# Side-chain replacements in a minibinder against an EthD domain-containing protein

The target is an EthD domain-containing protein from Eurotiomycetes.

Target sequence: MVYRAVVMYPNEPDTTFDEAYYKEHHMALVEQIWGKYGIKGWSIQKYTNAMDGSPSKYLIACTLEWESAESLQNAVKDPETPKIFEDIPKFTNKQPITLAGDSI

Starting binder sequence: SREAEKLVNKVFDFLEKHIGGDKEFMKKLKALRKKYKKLLKKYGHDPKKLMEAEREILHELYRLVWQSVDDPEAAQFVQNALLEFALLALAAQ

Co-folded model of the target and the binder:
Amino acid sequence: MVYRAVVMYPNEPDTTFDEAYYKEHHMALVEQIWGKYGIKGWSIQKYTNAMDGSPSKYLIACTLEWESAESLQNAVKDPETPKIFEDIPKFTNKQPITLAGDSI
Amino acid sequence: SREAEKLVNKVFDFLEKHIGGDKEFMKKLKALRKKYKKLLKKYGHDPKKLMEAEREILHELYRLVWQSVDDPEAAQFVQNALLEFALLALAAQ
């Protein structure tokens, strides 16, 4: 079974987001620190508009697929995990929201 | 800096109020707060070393929350503080 975490970055008038850094450097750091804990894959989506044509509430979402909830729990407990969060200002000025859950 | 100190104390205050009912956690949290007070005295004359020490205190707070309690709200609060601290550290360079 796959356990999914979704990291979402708000889309606000003053949002800045360096997509190249995120895809290349930040995700490499994520793989470096968390890859040993059973990441099965990840994907990044960019949103411009909601289906009703209004601006999307979130600009970027990354879905990380984990072997299990325990895999994610072990990853976030890694002593080096704070380095992932410290890297965020390198690519955005917004605080992400993270959700995690089982497939249903 | 003064902003970094306010941030670190905000995290301690939040965790004390939010998880104050867990005696084992509170013992560890108070010990870490005493360590922080010693670092403030030790590095009060060296802003760069103090910022480095404050970064490590926030790392220890993150680890303490994940190792001691299953509390996603507390974990999110410390995660946000790590981000805010990183912004303060960049501004200080």

Nothing here has been measured at the bench; all structures and effects on binding are computed predictions.

## Round 1: Q79M

Methionine replaces Q79 in helix 4 of the binder. The starting design cannot be placed reliably on the target, so the glutamine's contacts are unknown.

The replacement is predicted to be strongly beneficial, and this variant becomes the working design. M79 rests against the target's F85. A flexible, nonpolar side chain probably suits that aromatic ring better than an amide, which is costly to bury without hydrogen-bond partners.

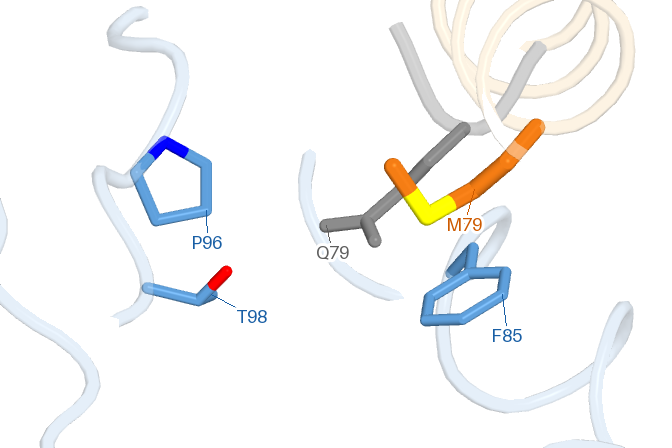
Q79M with the old side chain in gray, the new one in orange, and target residues F85, P96 and T98 in blue. Only one of the repeated predictions is pictured each time, with dashes for its possible hydrogen bonds; only those that persist from model to model count as bonds in the text.

## Round 2: Y62W and L90I

The binder's Y62, in helix 3, becomes tryptophan, and its L90, in helix 4, becomes isoleucine. The tyrosine hydrogen-bonds to the backbone of target V76 and lies against target T81, P82 and F85; the leucine touches target P89.

This is a much poorer predicted binder, and neither replacement is kept. No dependable arrangement of the complex emerges. Tryptophan may be too bulky for the tyrosine's site, but the altered branching at position 90 could also contribute.

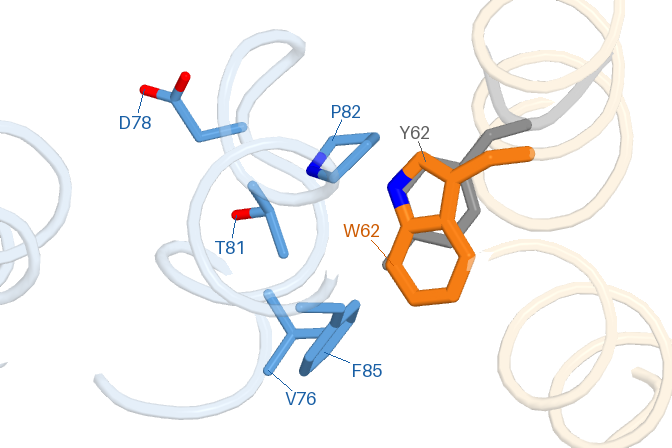
Y62W beside target residues V76, D78, T81, P82 and F85.

## Round 3: Y62N

Asparagine now replaces binder Y62, removing the side chain that meets target V76, T81, P82 and F85.

The change is predicted to be highly deleterious, so Y62 stays. The binder's placement is again uncertain. Asparagine can form hydrogen bonds, but it is likely too short to reach the same backbone or cover the surface beneath the ring.

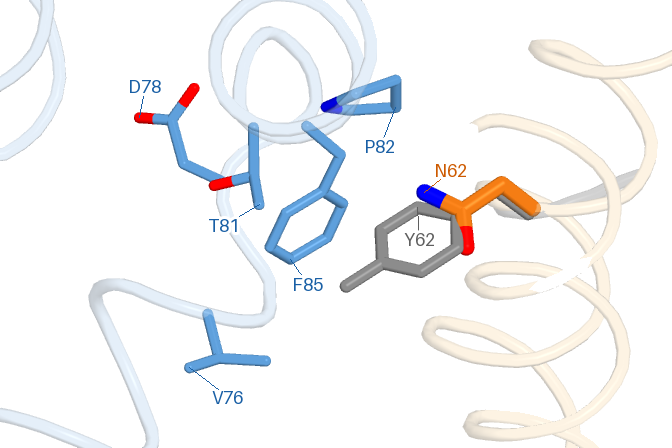
Y62N, overlaid on the working design's pose, with target V76, D78, T81, P82 and F85.

## Round 4: R55W and H59K

In binder helix 3, R55 becomes tryptophan and H59 becomes lysine. R55 lies along target E86 and forms a salt bridge with it, while H59 hydrogen-bonds to that glutamate and touches target P82.

Predicted binding is far poorer, and both are dropped. With no trustworthy model of the complex, there are no new contacts to inspect. Disrupting the polar pairing around E86 is a plausible cause, though neither replacement can be singled out.

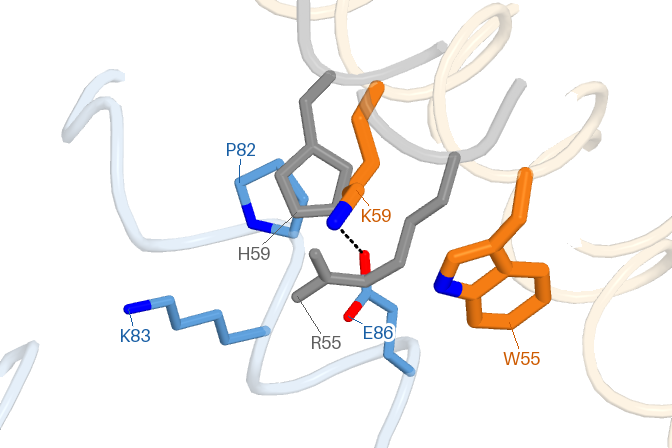
R55W and H59K near target P82, K83 and E86.

## Round 5: L82M

The binder's L82, in helix 4, touches the target's P82. Here it becomes methionine.

The variant is a poorer predicted binder, so the working design keeps leucine. M82 still meets P82 and also reaches target F85, so the contacts do not explain the loss. Perhaps the more rigid, branched leucine fits this space at less cost.

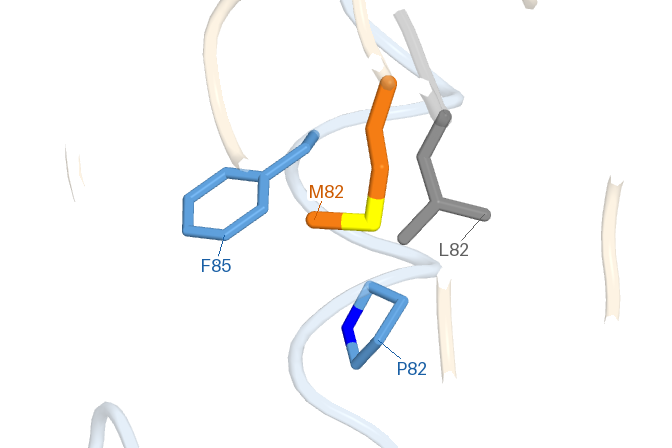
L82M with target P82 and F85.

## Round 6: R63W and L90F

Tryptophan replaces binder R63, which leans on target P79 from helix 3. Phenylalanine replaces binder L90, which meets target P89 from helix 4.

Together they are predicted to be strongly deleterious and are set aside. The variant has no well-defined position on the target. One or both rings may be hard to accommodate beside these rigid prolines.

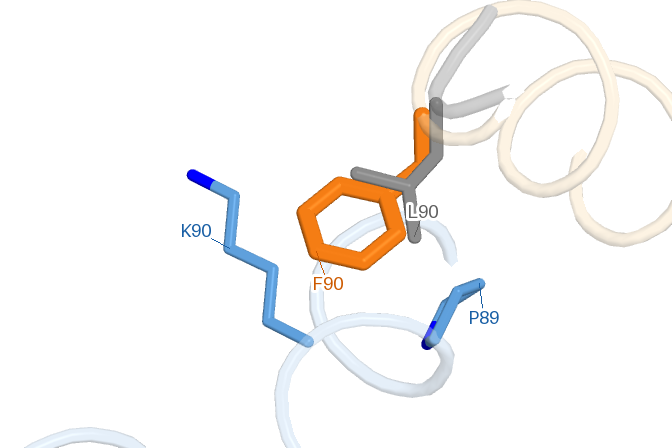
L90F, overlaid on the working design's pose, with target P89 and K90.

## Round 7: A86R

The small A86 of binder helix 4 sits against target E86 and P89. This round makes it arginine.

The result is a much poorer predicted binder with no reliable docking arrangement, and alanine remains. A nearby glutamate might seem to invite a positive charge, but where a methyl group already touches the target, there is probably little room for a long side chain.

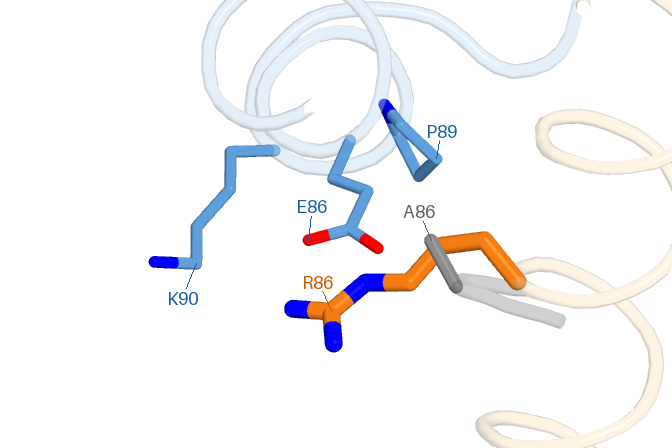
A86R beside target E86, P89 and K90.

## Round 8: H59N

Asparagine takes the place of binder H59, the helix 3 residue that contacts target P82 and hydrogen-bonds to target E86.

A large deleterious effect is predicted, so H59 is retained. The complex can no longer be modelled with confidence. Histidine may supply a combination that the shorter asparagine lacks: a ring to cover the proline and enough reach to bond with the glutamate.

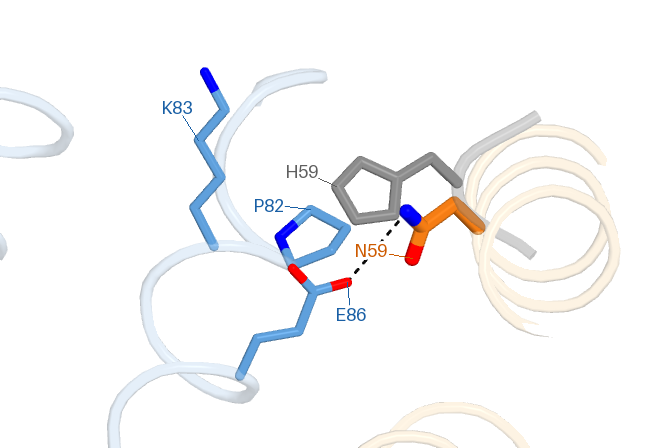
H59N with target P82, K83 and E86.

## Round 9: R55Y and L87F

Binder R55, the salt-bridge partner of target E86, becomes tyrosine. Binder L87, which touches target P89 from helix 4, becomes phenylalanine.

The pair gives a far poorer predicted binder and is not carried forward. Its position on the target is unresolved. Losing the positive charge is a likely factor, although extra bulk at position 87 may matter too.

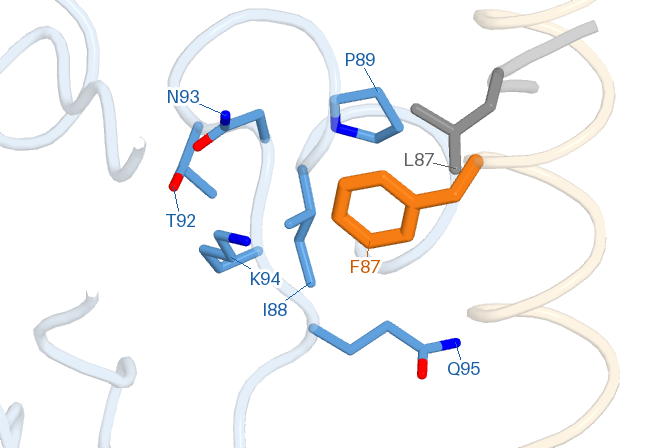
L87F with target I88, P89, T92, N93, K94 and Q95.

## Round 10: L87K

Binder L87, next to target P89, now changes alone, to lysine.

This replacement is predicted to be highly beneficial and joins M79 in the working design. K87 touches P89 as leucine did, and no new salt bridge appears, so the contacts leave the gain unexplained. Possibly lysine's carbon chain covers the proline while its charged tip stays in water, a useful arrangement at an interface edge.

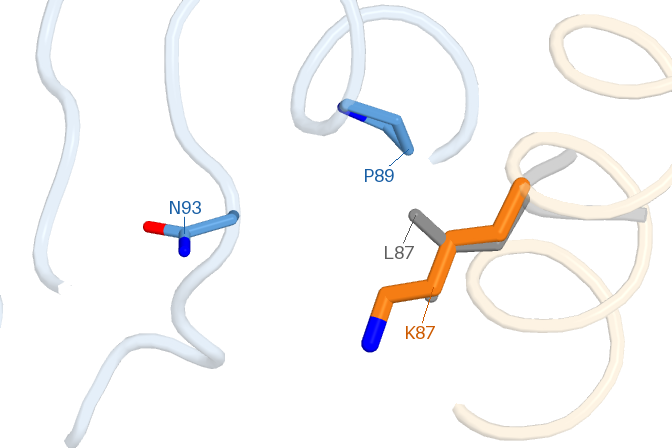
L87K near target P89 and N93.

## Round 11: L83F and A86G

In binder helix 4, L83 becomes phenylalanine and A86 becomes glycine. The leucine contacts target I88, P89 and Q95, and the alanine contacts target E86 and P89.

The variant is a far better predicted binder, and both replacements enter the working design. F83 keeps the leucine's partners and adds target K94, while G86 only grazes E86 and P89.

Contacts also shift elsewhere. Binder W66 moves from target K77 to V76, binder Q67 gains a hydrogen bond to the K77 backbone, binder L82 reaches target F85, and binder D70 loses its salt bridge with K77. A larger ring beside a smaller neighbour may let the helices settle more snugly, but neither replacement can be credited separately.

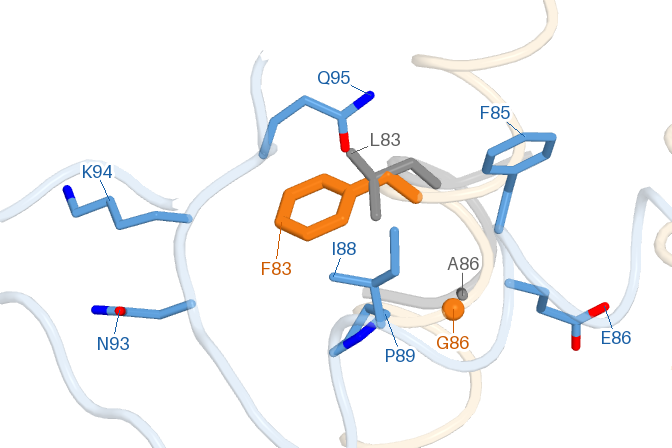
L83F and A86G with target F85, E86, I88, P89, N93, K94 and Q95.

## Round 12: F85L

The binder has its own F85, in helix 4, which lies against target E86. Leucine replaces it.

The change is predicted to be deleterious and is not adopted. L85 makes no lasting contact with the target, and the shifts at binder W66, Q67, D70 and L82 from round 11 all reverse. The ring may therefore help hold the binder in its newer seating.

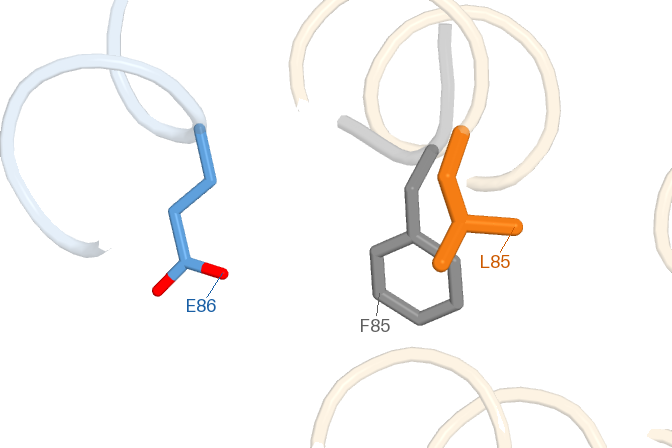
Binder F85L beside target E86.

## Round 13: M79R and F85L

F85L is now combined with arginine in place of binder M79. In the working design, M79 touches target F85, and binder F85 touches target E86.

This is also a poorer predicted binder, leaving the working design unchanged. R79 still meets target F85, whereas L85 has no stable partner. Binder R63 gains a salt bridge with target E80, binder W66 and D70 return to target K77, and binder Q67 loses its hydrogen bond. Since F85L alone gives a similar outcome, it could account for the loss; arginine's carbon chain may partly stand in for methionine.

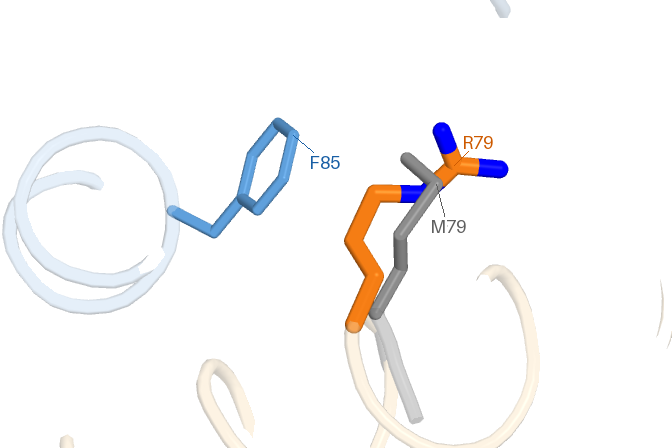
M79R beside target F85.

## Round 14: R55Y

Tyrosine replaces binder R55 on its own, removing the charged group paired with target E86.

The prediction is strongly deleterious, so arginine stays. Y55 still touches E86 but cannot form the salt bridge. Binder Q67 loses its hydrogen bond, binder L82 leaves target F85, and binder F85 leaves E86, while binder W66 and D70 regain target K77. Every variant lacking R55 fares much worse, suggesting that charge matters here beyond simple contact.

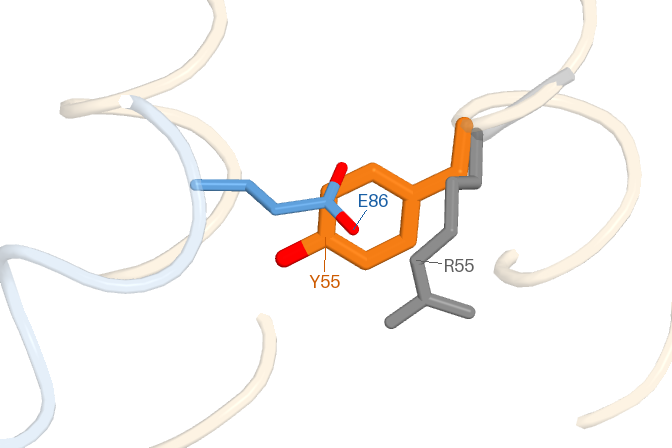
R55Y beside target E86.

## Round 15: R63N and Q67H

In binder helix 3, R63 becomes asparagine and Q67 becomes histidine. R63 rests on target P79 and hydrogen-bonds to its backbone; Q67 bonds to the backbone of target K77.

The pair is predicted to be neutral and is not kept. N63 only brushes target K77, D78, P79 and P82, while H67 preserves the backbone bond and also lies against K77. Either the arginine's contacts contribute little, or the histidine offsets their loss.

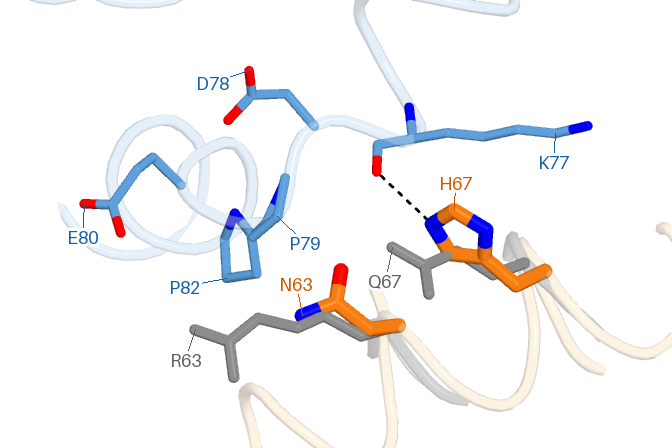
R63N and Q67H with target K77, D78, P79, E80 and P82.

## Round 16: Q67N

Binder Q67, hydrogen-bonded to the backbone of target K77, is shortened to asparagine.

Predicted binding is essentially unchanged, and the working design retains glutamine. N67 touches K77 without forming the hydrogen bond. That bond probably adds little, as is common when water can satisfy the same groups.

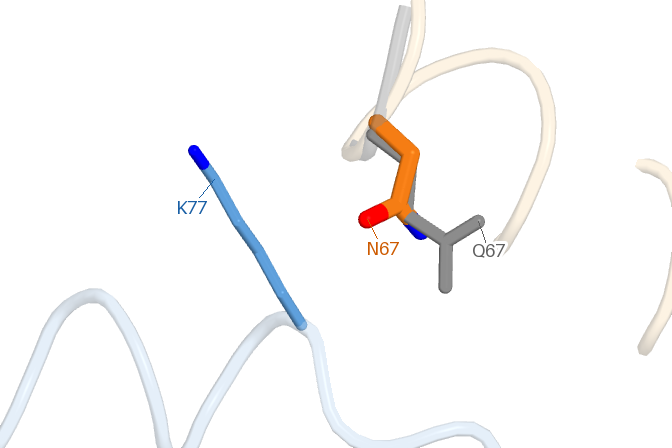
Q67N beside target K77.

## The resulting design and what the target favors

The best predicted binder in the series is the working design from round 11. It carries Q79M, L83F, A86G and L87K, is predicted to bind far better than the start, and has a confidently modelled interface.

Final binder sequence: SREAEKLVNKVFDFLEKHIGGDKEFMKKLKALRKKYKKLLKKYGHDPKKLMEAEREILHELYRLVWQSVDDPEAAQFVMNALFEFGKLALAAQ

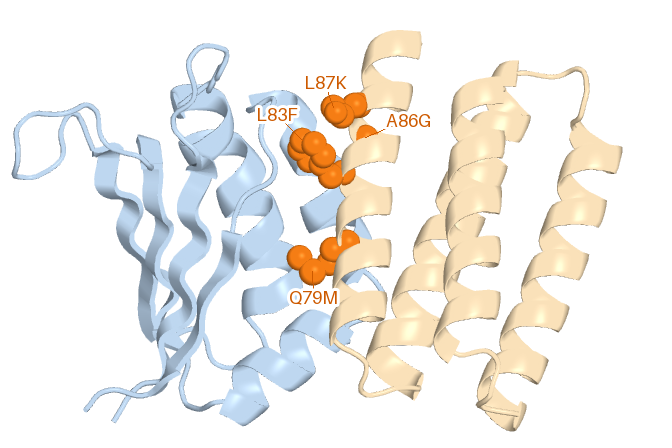
The whole final complex, with the target in pale blue, the binder in pale orange, and side chains that differ from the start as orange spheres.

On binder helix 3, the predictions favor specific polar partners. R55 supplies a positive charge for target E86, and H59 offers a ring that hydrogen-bonds to the same glutamate. Y62 bonds to the target's V76 backbone while covering T81, P82 and F85. Every variant altering these binder positions is a much poorer predicted binder. Position 67 is more tolerant, accepting asparagine alone or histidine alongside N63.

On binder helix 4, the predictions favor well-fitted nonpolar surfaces: methionine at 79 against target F85, leucine at 82 against target P82 and F85, and phenylalanine at 85 against target E86. Phenylalanine at 83, reaching target I88, P89, K94 and Q95, is favored together with glycine at 86. Lysine is preferred to leucine at 87, beside target P89. Binder N80 hydrogen-bonds to target Q95, though its importance is untested.

The predictions argue against removing the charge at binder position 55, shortening 59 or 62, placing a long side chain at 86, or giving up the ring at 85. Tryptophan at 63, phenylalanine at 87 and changes to L90 also warrant caution, although each appears only in a pair predicted to be deleterious.